# Mutating a minibinder against a bacterial DUF1810 protein

The target is a bacterial protein containing a DUF1810 domain. The site is a largely helical surface with adjoining loops, where hydrophobic and charged side chains lie close together.

Target sequence: MTSAPPSHRDPHDLDRFVLAQESVFDRALTELRAGHKETHWMWFIFPQCAGLGFTPMNVRFSIKSRAEAAAYLAHPTLGRRLREAATASMSVASHSAHDIFADDARKLHSSATLFDAIEPASVFDRLLAHFFDGVRDAATVKWLAASTDEKSNGRS

Starting minibinder, 74 residues: SPRPGETPEERRERRRAYLRSQYKEYKEIYKIFYRAGKLDLAEYRAAVALLRRDHKSEGYDPAEDDDDDDDDLQ

The predicted pose of the binder on its target:
Amino acid sequence: MTSAPPSHRDPHDLDRFVLAQESVFDRALTELRAGHKETHWMWFIFPQCAGLGFTPMNVRFSIKSRAEAAAYLAHPTLGRRLREAATASMSVASHSAHDIFADDARKLHSSATLFDAIEPASVFDRLLAHFFDGVRDAATVKWLAASTDEKSNGRS
Amino acid sequence: SPRPGETPEERRERRRAYLRSQYKEYKEIYKIFYRAGKLDLAEYRAAVALLRRDHKSEGYDPAEDDDDDDDDLQ
């Protein structure tokens, strides 16, 4: 059992997010509630789908499938943290996404679009309405369509 | 991004400070993975080597920073 691949109980290796967040999550919440992201946590606090960036950090912390996104939201720690971070991002209502996240606003848009697709009419829908006029991120929508159809596309 | 009134030297200094901060935070994530047993020592060293290479290519060379060590890896 030593050096085994991701277990049956964590088939997506979601533990990588839990570990990465352990020392930084409270700081991320503090920064969000103050209305300014100051430190480097975007990749694993607001994960986005694969294929939108190519650095090792992007690849490691990208969401690889709809099934992984669903498992992330169902995860008792990660789902709670993501919803809490999404709520915290709206704490300073007068700040735009760019005011809070600077260039990382694009990652917020992608991440909220991804998780809204998995859990509609939730905090992610509210986040998209608040920061992005309800507009979904086109690259993420395209990815979601391709990801859903991967196994079924072989039958067309 | 350039800021209004920022000299090219000031922009380079701000970019370097950003990259240095990012490097140290990402390296801390790899140390956490090593301590947790998700990376063995060889995997940790390979990940950090790649991180150092990528940051050097972007404008920050960790080798120029005397406090870049693994003393707290355990």

All structures and binding outcomes here are computed predictions, not measurements.

At the start, the binder's first helix runs from target His40 and Arg27, across Trp43, Phe44, Met57 and Phe61, to Arg16 and Arg60. The following loop reaches target Asp13 and Leu19, and the second helix meets target Pro56. Each trial mutates the parent, meaning the best design so far, and is compared with it.

## Trial 1: I32S

Relative to the parent, I32S makes the predicted interaction much weaker. Binder Ile32, in the first helix, only grazes target Leu19, yet serine leaves no reliable pose. So light a contact does not explain the loss, though isoleucine may support the helix or shield neighboring hydrophobic contacts.

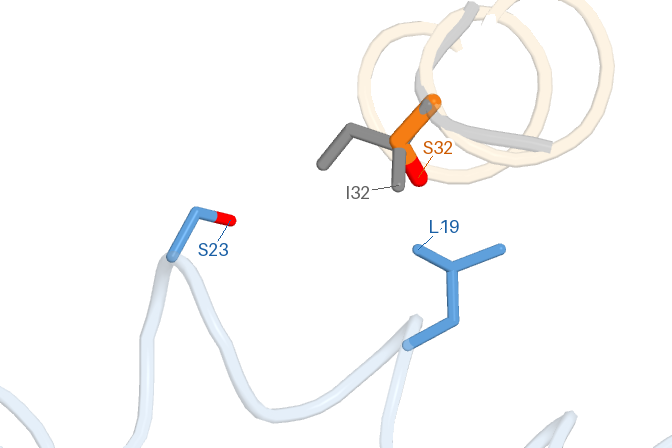
I32S near target Leu19 and Ser23, with the old side chain gray, the new one orange and target residues blue. These views use one predicted model apiece and draw its polar contacts as dashes; only those that persist from model to model count as bonds in the text.

## Trial 2: A36K+K38R

Modeling A36K+K38R appears to leave binding about the same. Binder Lys36 rests against target Leu19, which alanine hardly reached. In the loop, Arg38 keeps lysine's salt bridge to target Asp13 and adds one to Asp15, while binder Ile29 loses target Met57. The parent stays.

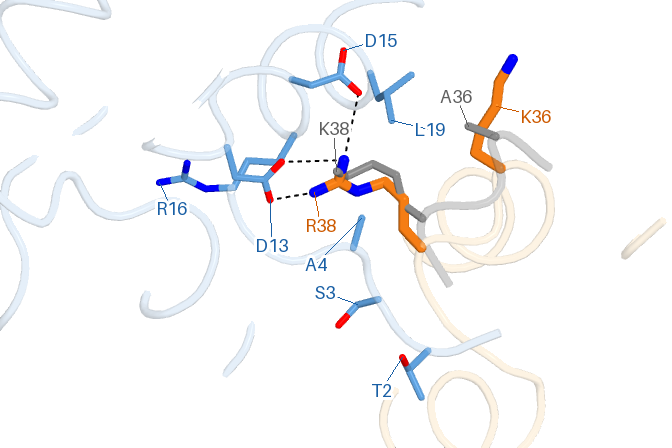
A36K+K38R with target Asp13, Asp15, Arg16 and Leu19.

## Trial 3: Y18W+I29E

Y18W+I29E is predicted to be strongly affinity-reducing, with no dependable pose. Binder Tyr18 lay against target His40, and Ile29 sat among target Ala20, Phe44, Met57 and Phe61. Burying a charge in that hydrophobic patch is probably costly, although the bulkier tryptophan may contribute.

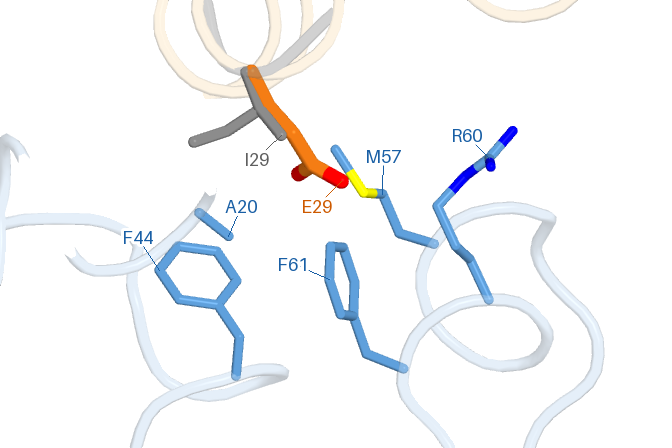
I29E overlaid on the parent's pose, with target Ala20, Phe44, Met57 and Phe61.

## Trial 4: S1A+E25K+I32A

The computed effect of S1A+E25K+I32A is highly detrimental, and the placement becomes uncertain. Binder Ser1 had no lasting contact, but Glu25 paired with target Arg27 and hydrogen-bonded to the His40 backbone. Lysine could repel that arginine, while shortening binder Ile32 echoes the first trial.

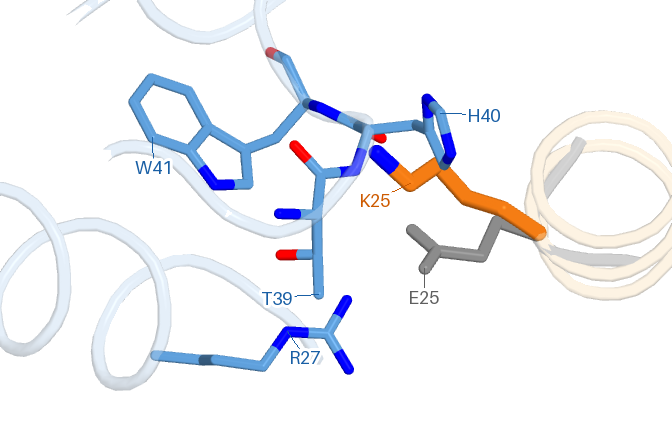
E25K overlaid on the parent's pose, with target Arg27 and His40.

## Trial 5: E25H+K38T

The prediction for E25H+K38T is a large loss, with no trustworthy pose. Both mutations remove salt bridges, from binder Glu25 to target Arg27 and from binder Lys38 to target Asp13. Threonine also has less reach toward target Leu19. Neither mutation can be blamed alone.

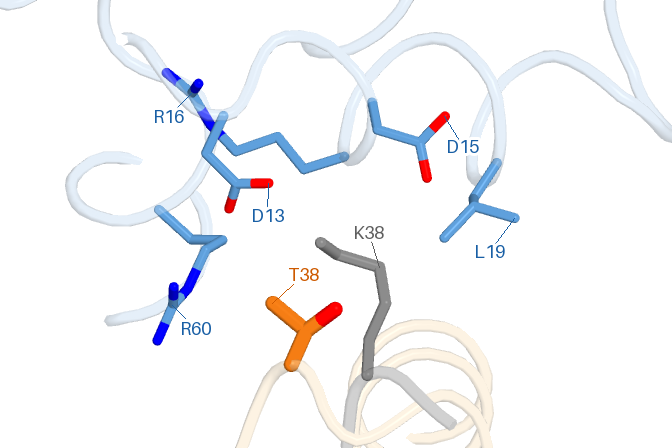
K38T with target Asp13, Asp15, Arg16 and Leu19.

## Trial 6: Q22E+Y30F+F33L

With Q22E+Y30F+F33L applied, predicted binding is enhanced. Binder Glu22 keeps glutamine's contact with target His40 and adds a backbone hydrogen bond. Phe30, lacking tyrosine's hydroxyl, extends its packing from target Met57 to Pro56 and Arg60. The smaller Leu33 retains target Arg16 and Arg60 but gives up Phe61.

Nearby, binder Lys38 shifts its packing from target Arg16 to Asp13, and binder Ile29 loses Met57. The helix may sit better overall, but the credit is shared. This becomes the parent.

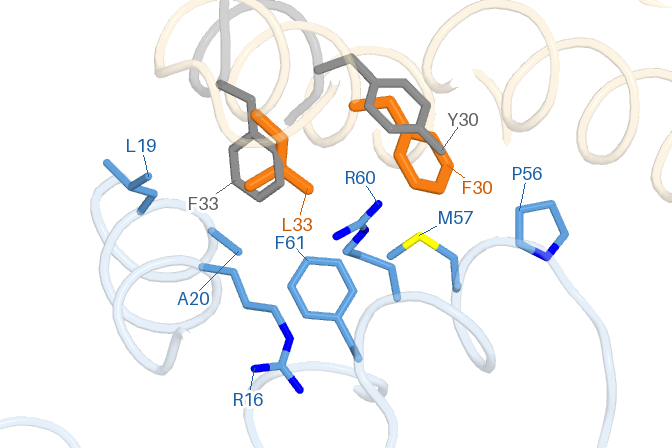
Y30F+F33L with target Arg16, Pro56, Met57, Arg60 and Phe61.

## Trial 7: Y18L+E25I+I29Y

Y18L+E25I+I29Y makes the modeled interaction far weaker than the parent's, and no convincing pose emerges. The binder loses the ring that met target His40 and the charge that met Arg27. Tyrosine may also be too large for Ile29's place against target Ala20, Phe44 and Phe61.

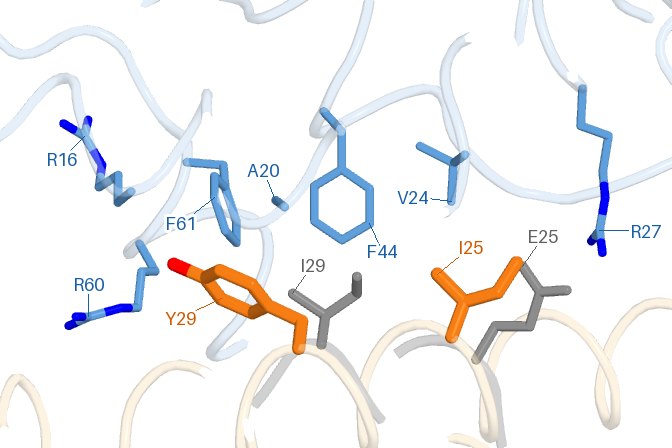
E25I+I29Y with target Ala20, Arg27, Phe44 and Phe61.

## Trial 8: L33Q+K38E+L50M

In the model, L33Q+K38E+L50M appears to impair binding severely. Binder Gln33 hydrogen-bonds to target Arg60 and the Arg16 backbone, where leucine only packed. Glu38 bridges to target Arg60 but sits near the like charges of Asp13 and Asp15, lysine's former partners. Met50 keeps leucine's contact with target Pro56. The new polar bonds may not repay the lost nonpolar packing, but the cause is not isolated.

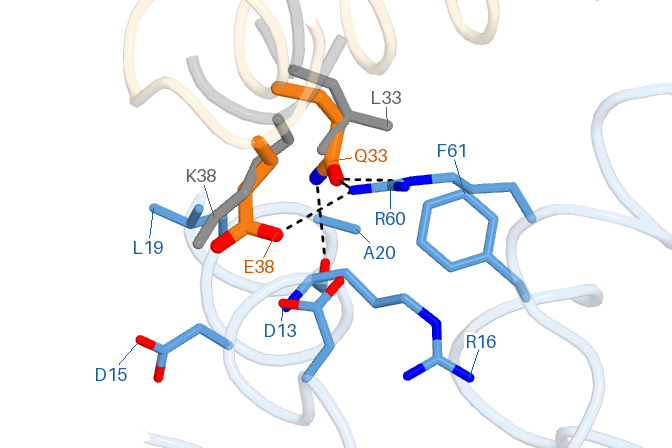
L33Q+K38E with target Asp13, Asp15, Arg16 and Arg60.

## Trial 9: Y26A

Y26A is predicted to be affinity-enhancing. Binder Tyr26 touched target His40, Trp43 and Met57 and hydrogen-bonded to Trp43, whereas alanine keeps only Met57. However, binder Glu22 now reaches target Trp43, and Ile29 regains Met57. Removing the ring plausibly lets the helix settle more snugly. Y26A is carried forward.

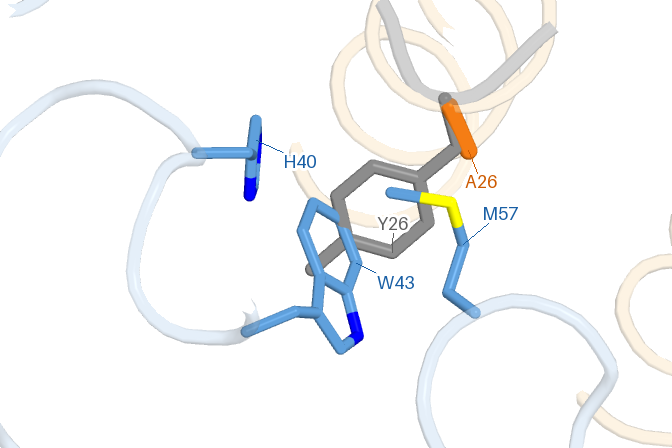
Y26A with target His40, Trp43 and Met57.

## Trial 10: S21Y+L33E

The predicted effect of S21Y+L33E is very unfavorable, leaving no reliable pose. A large ring replaces binder Ser21, which hydrogen-bonded to target His40. Glutamate might seem suited to target Arg16 and Arg60, but binder Leu33 packed against them, and arginine offers a nonpolar stem as well as a charge. Either mutation could be responsible.

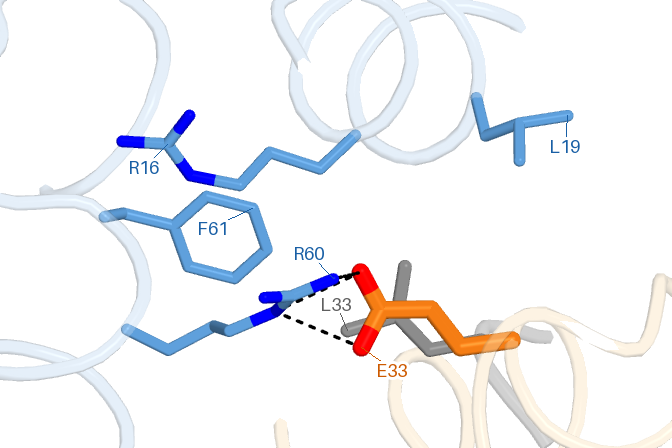
L33E with target Arg16, Leu19, Arg60 and Phe61.

## Trial 11: R11Y

The computed call for R11Y is essentially no change. Neither arginine nor tyrosine at this early position in the binder's first helix makes lasting contact with the target. The parent is kept.

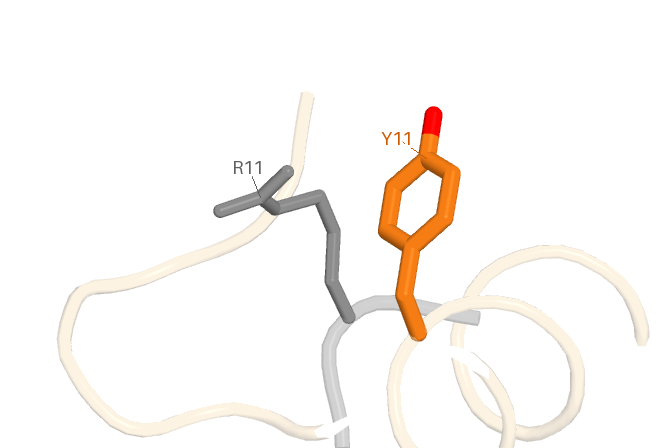
R11Y, with no target residue close enough to draw.

## Trial 12: E25H+F30D

With E25H+F30D applied, binding is expected to be greatly reduced. Binder His25 still touches target His40 but lacks the salt bridge to Arg27. Asp30 forms one with target Arg60, giving up phenylalanine's packing on Pro56 and Met57. An exposed ion pair may be a poor substitute for that hydrophobic cover, though the mutations are not separated.

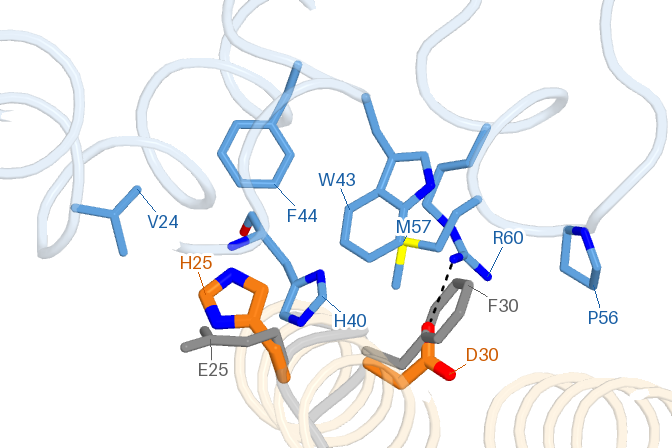
E25H+F30D with target His40, Pro56, Met57 and Arg60.

## Trial 13: A47V+D54Q

Compared with the parent, A47V+D54Q makes the predicted interaction stronger. Both positions lie in the binder's second helix and previously only skimmed the target. Val47 now presses on target Pro56 and Gln54 on Thr55, while binder Leu51 takes over from Leu50 against Pro56. Slightly larger, uncharged side chains seem to fit this edge. Both are carried forward.

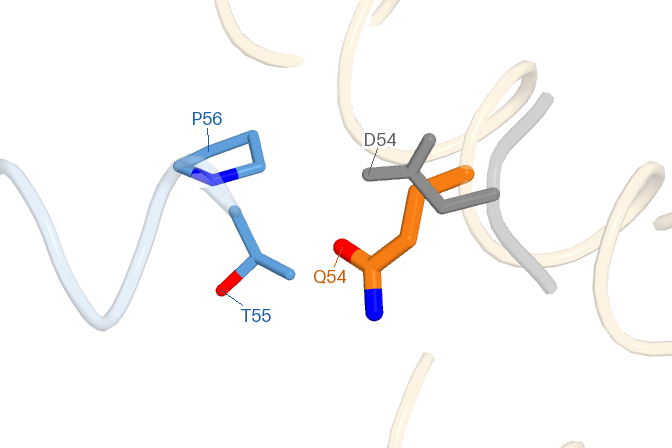
D54Q with target Thr55 and Pro56.

## Trial 14: G37S

When G37S is modeled, binding appears unaffected. Neither glycine nor serine at this binder loop position holds a steady target contact, and the loop seems to tolerate a small side chain. The parent stands.

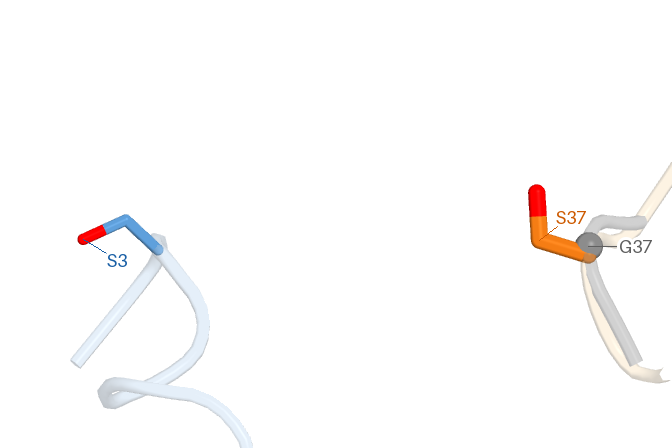
G37S near target Ser3.

## Trial 15: L51F

L51F is computed to be affinity-reducing. Binder Phe51 keeps leucine's contact with target Pro56 and adds Met57, and binder Glu25 gains a hydrogen bond to the target His40 backbone. These contacts do not explain the decline, although the rigid ring may fit less comfortably between the chains.

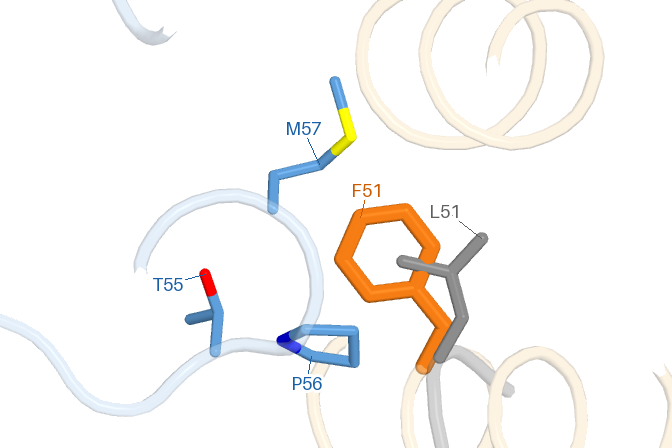
L51F with target Thr55, Pro56 and Met57.

## Trial 16: Y18L+A26V+L50N

The modeled effect of Y18L+A26V+L50N is sharply detrimental, and the pose shifts. Binder Leu18 loses tyrosine's contact with target His40, Val26 meets target Phe44 instead of Met57, and Asn50 lies against target Thr55 and Pro56, which leucine at most brushed.

Other contacts form, but binder Ser21 and Glu22 lose their hydrogen bonds to target His40, and Glu22 leaves Trp43. Loosening this end of the interface probably outweighs the additions.

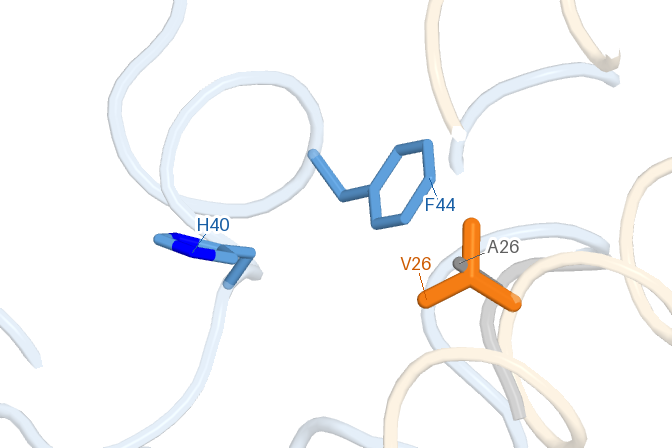
A26V with target His40 and Phe44, the old binder overlaid on the new pose.

## Trial 17: A26Y+F30L

The predicted call for A26Y+F30L is a loss. Binder Tyr26 contacts target His40, Trp43, Phe44 and Met57 and restores its hydrogen bond, while Glu22 loses Trp43. Leu30 keeps target Met57 but not Pro56 or Arg60, although binder Leu50 returns to Pro56. The result agrees with the earlier preference for alanine at 26, but losing the ring at 30 may matter too.

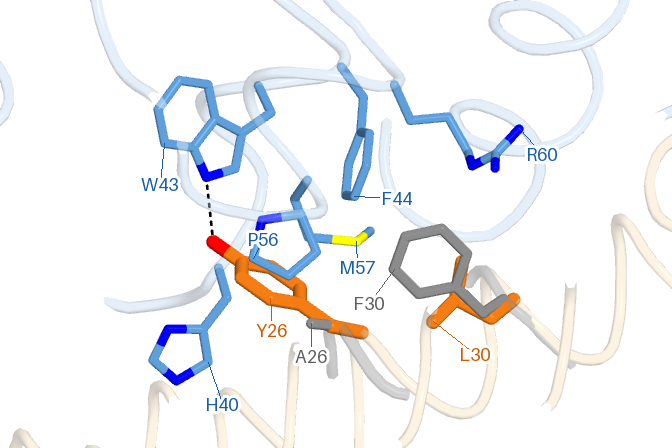
A26Y+F30L with target His40, Trp43, Pro56, Met57 and Arg60.

## Trial 18: G37T+K38E

With G37T+K38E applied, predicted binding is roughly maintained. Binder Thr37 gains a backbone-to-backbone hydrogen bond with target Ala4. Glu38 still touches target Leu19 but replaces lysine's salt bridges with like charge near Asp13 and Asp15. Either those bridges contribute little or the new bond compensates, so K38E alone need not explain trial 8. The parent remains.

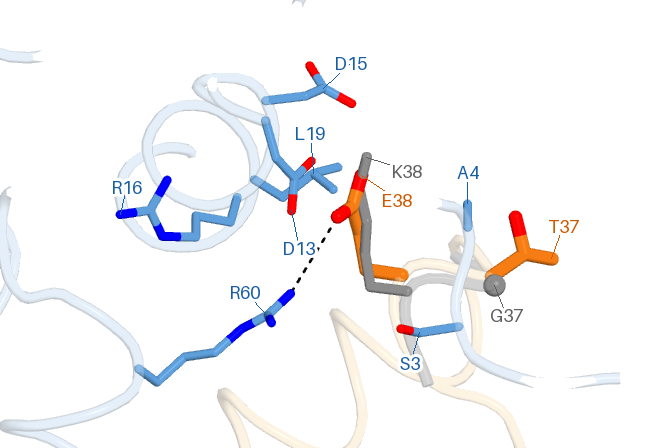
G37T+K38E with target Ala4, Asp13, Asp15 and Leu19.

## Trial 19: E25Q+K38R

E25Q+K38R makes the modeled interaction neither stronger nor weaker than the parent's. Binder Gln25 stays against target His40 without the salt bridge to Arg27. Arg38 preserves the bridges to target Asp13 and Asp15 but leaves Leu19. The charge at binder position 25 therefore looks dispensable here, perhaps because glutamine retains glutamate's shape. Neither mutation is kept.

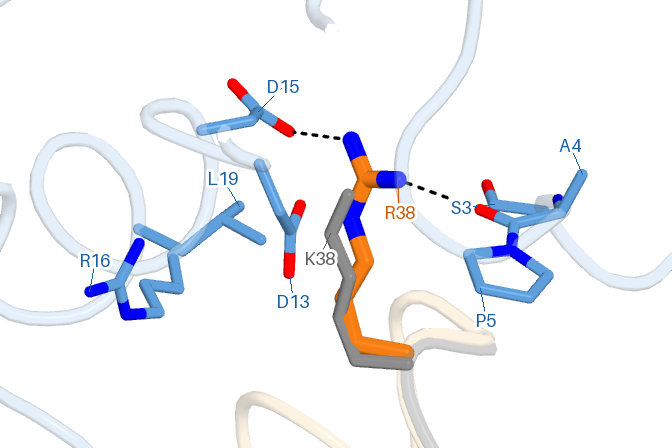
K38R with target Asp13, Asp15, Arg16 and Leu19.

## The resulting design

The overall best comes from trial 13 and carries Q22E+Y26A+Y30F+F33L+A47V+D54Q. It is predicted to bind far better than the starting design, with a confidently modeled interface.

Final sequence: SPRPGETPEERRERRRAYLRSEYKEAKEIFKILYRAGKLDLAEYRAVVALLRRQHKSEGYDPAEDDDDDDDDLQ

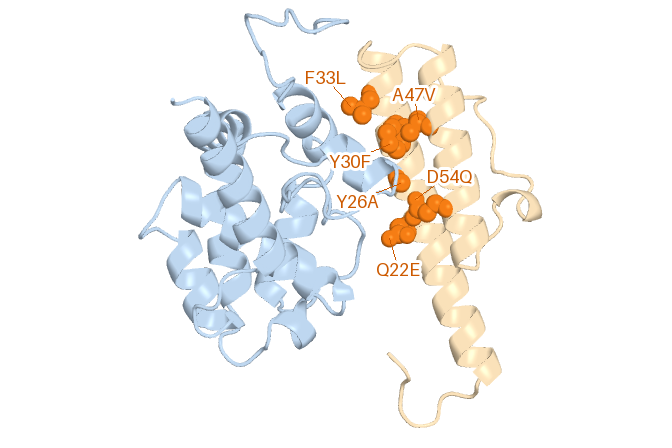
The final complex, with the target pale blue, the binder pale orange and side chains that differ from the start as orange spheres.

## What this target wants

The predictions favor a hydrophobic center on the binder's first helix: Ile29 against target Ala20, Phe44, Met57 and Phe61, Phe30 over Pro56, Met57 and Arg60, and Ile32 and Leu33 beside Leu19. A small alanine at binder position 26 seems to let that face settle.

Around target His40, the favored designs keep binder Tyr18 for packing, Ser21 and Glu22 for hydrogen bonds, and glutamate or glutamine at 25. On the second helix, they place medium-sized Val47 and Leu51 against target Pro56, and neutral Gln54 against Thr55. Lysine or arginine at binder position 38 complements target Asp13 and Asp15, but that charge appears negotiable.

The predictions argue against serine at binder position 32, tyrosine at 26 and phenylalanine at 51. They also discourage charged or strongly polar replacements at 29, 30 and 33, although these were tried only alongside other mutations. Throughout, the models favor a close hydrophobic fit over simply adding contacts or salt bridges.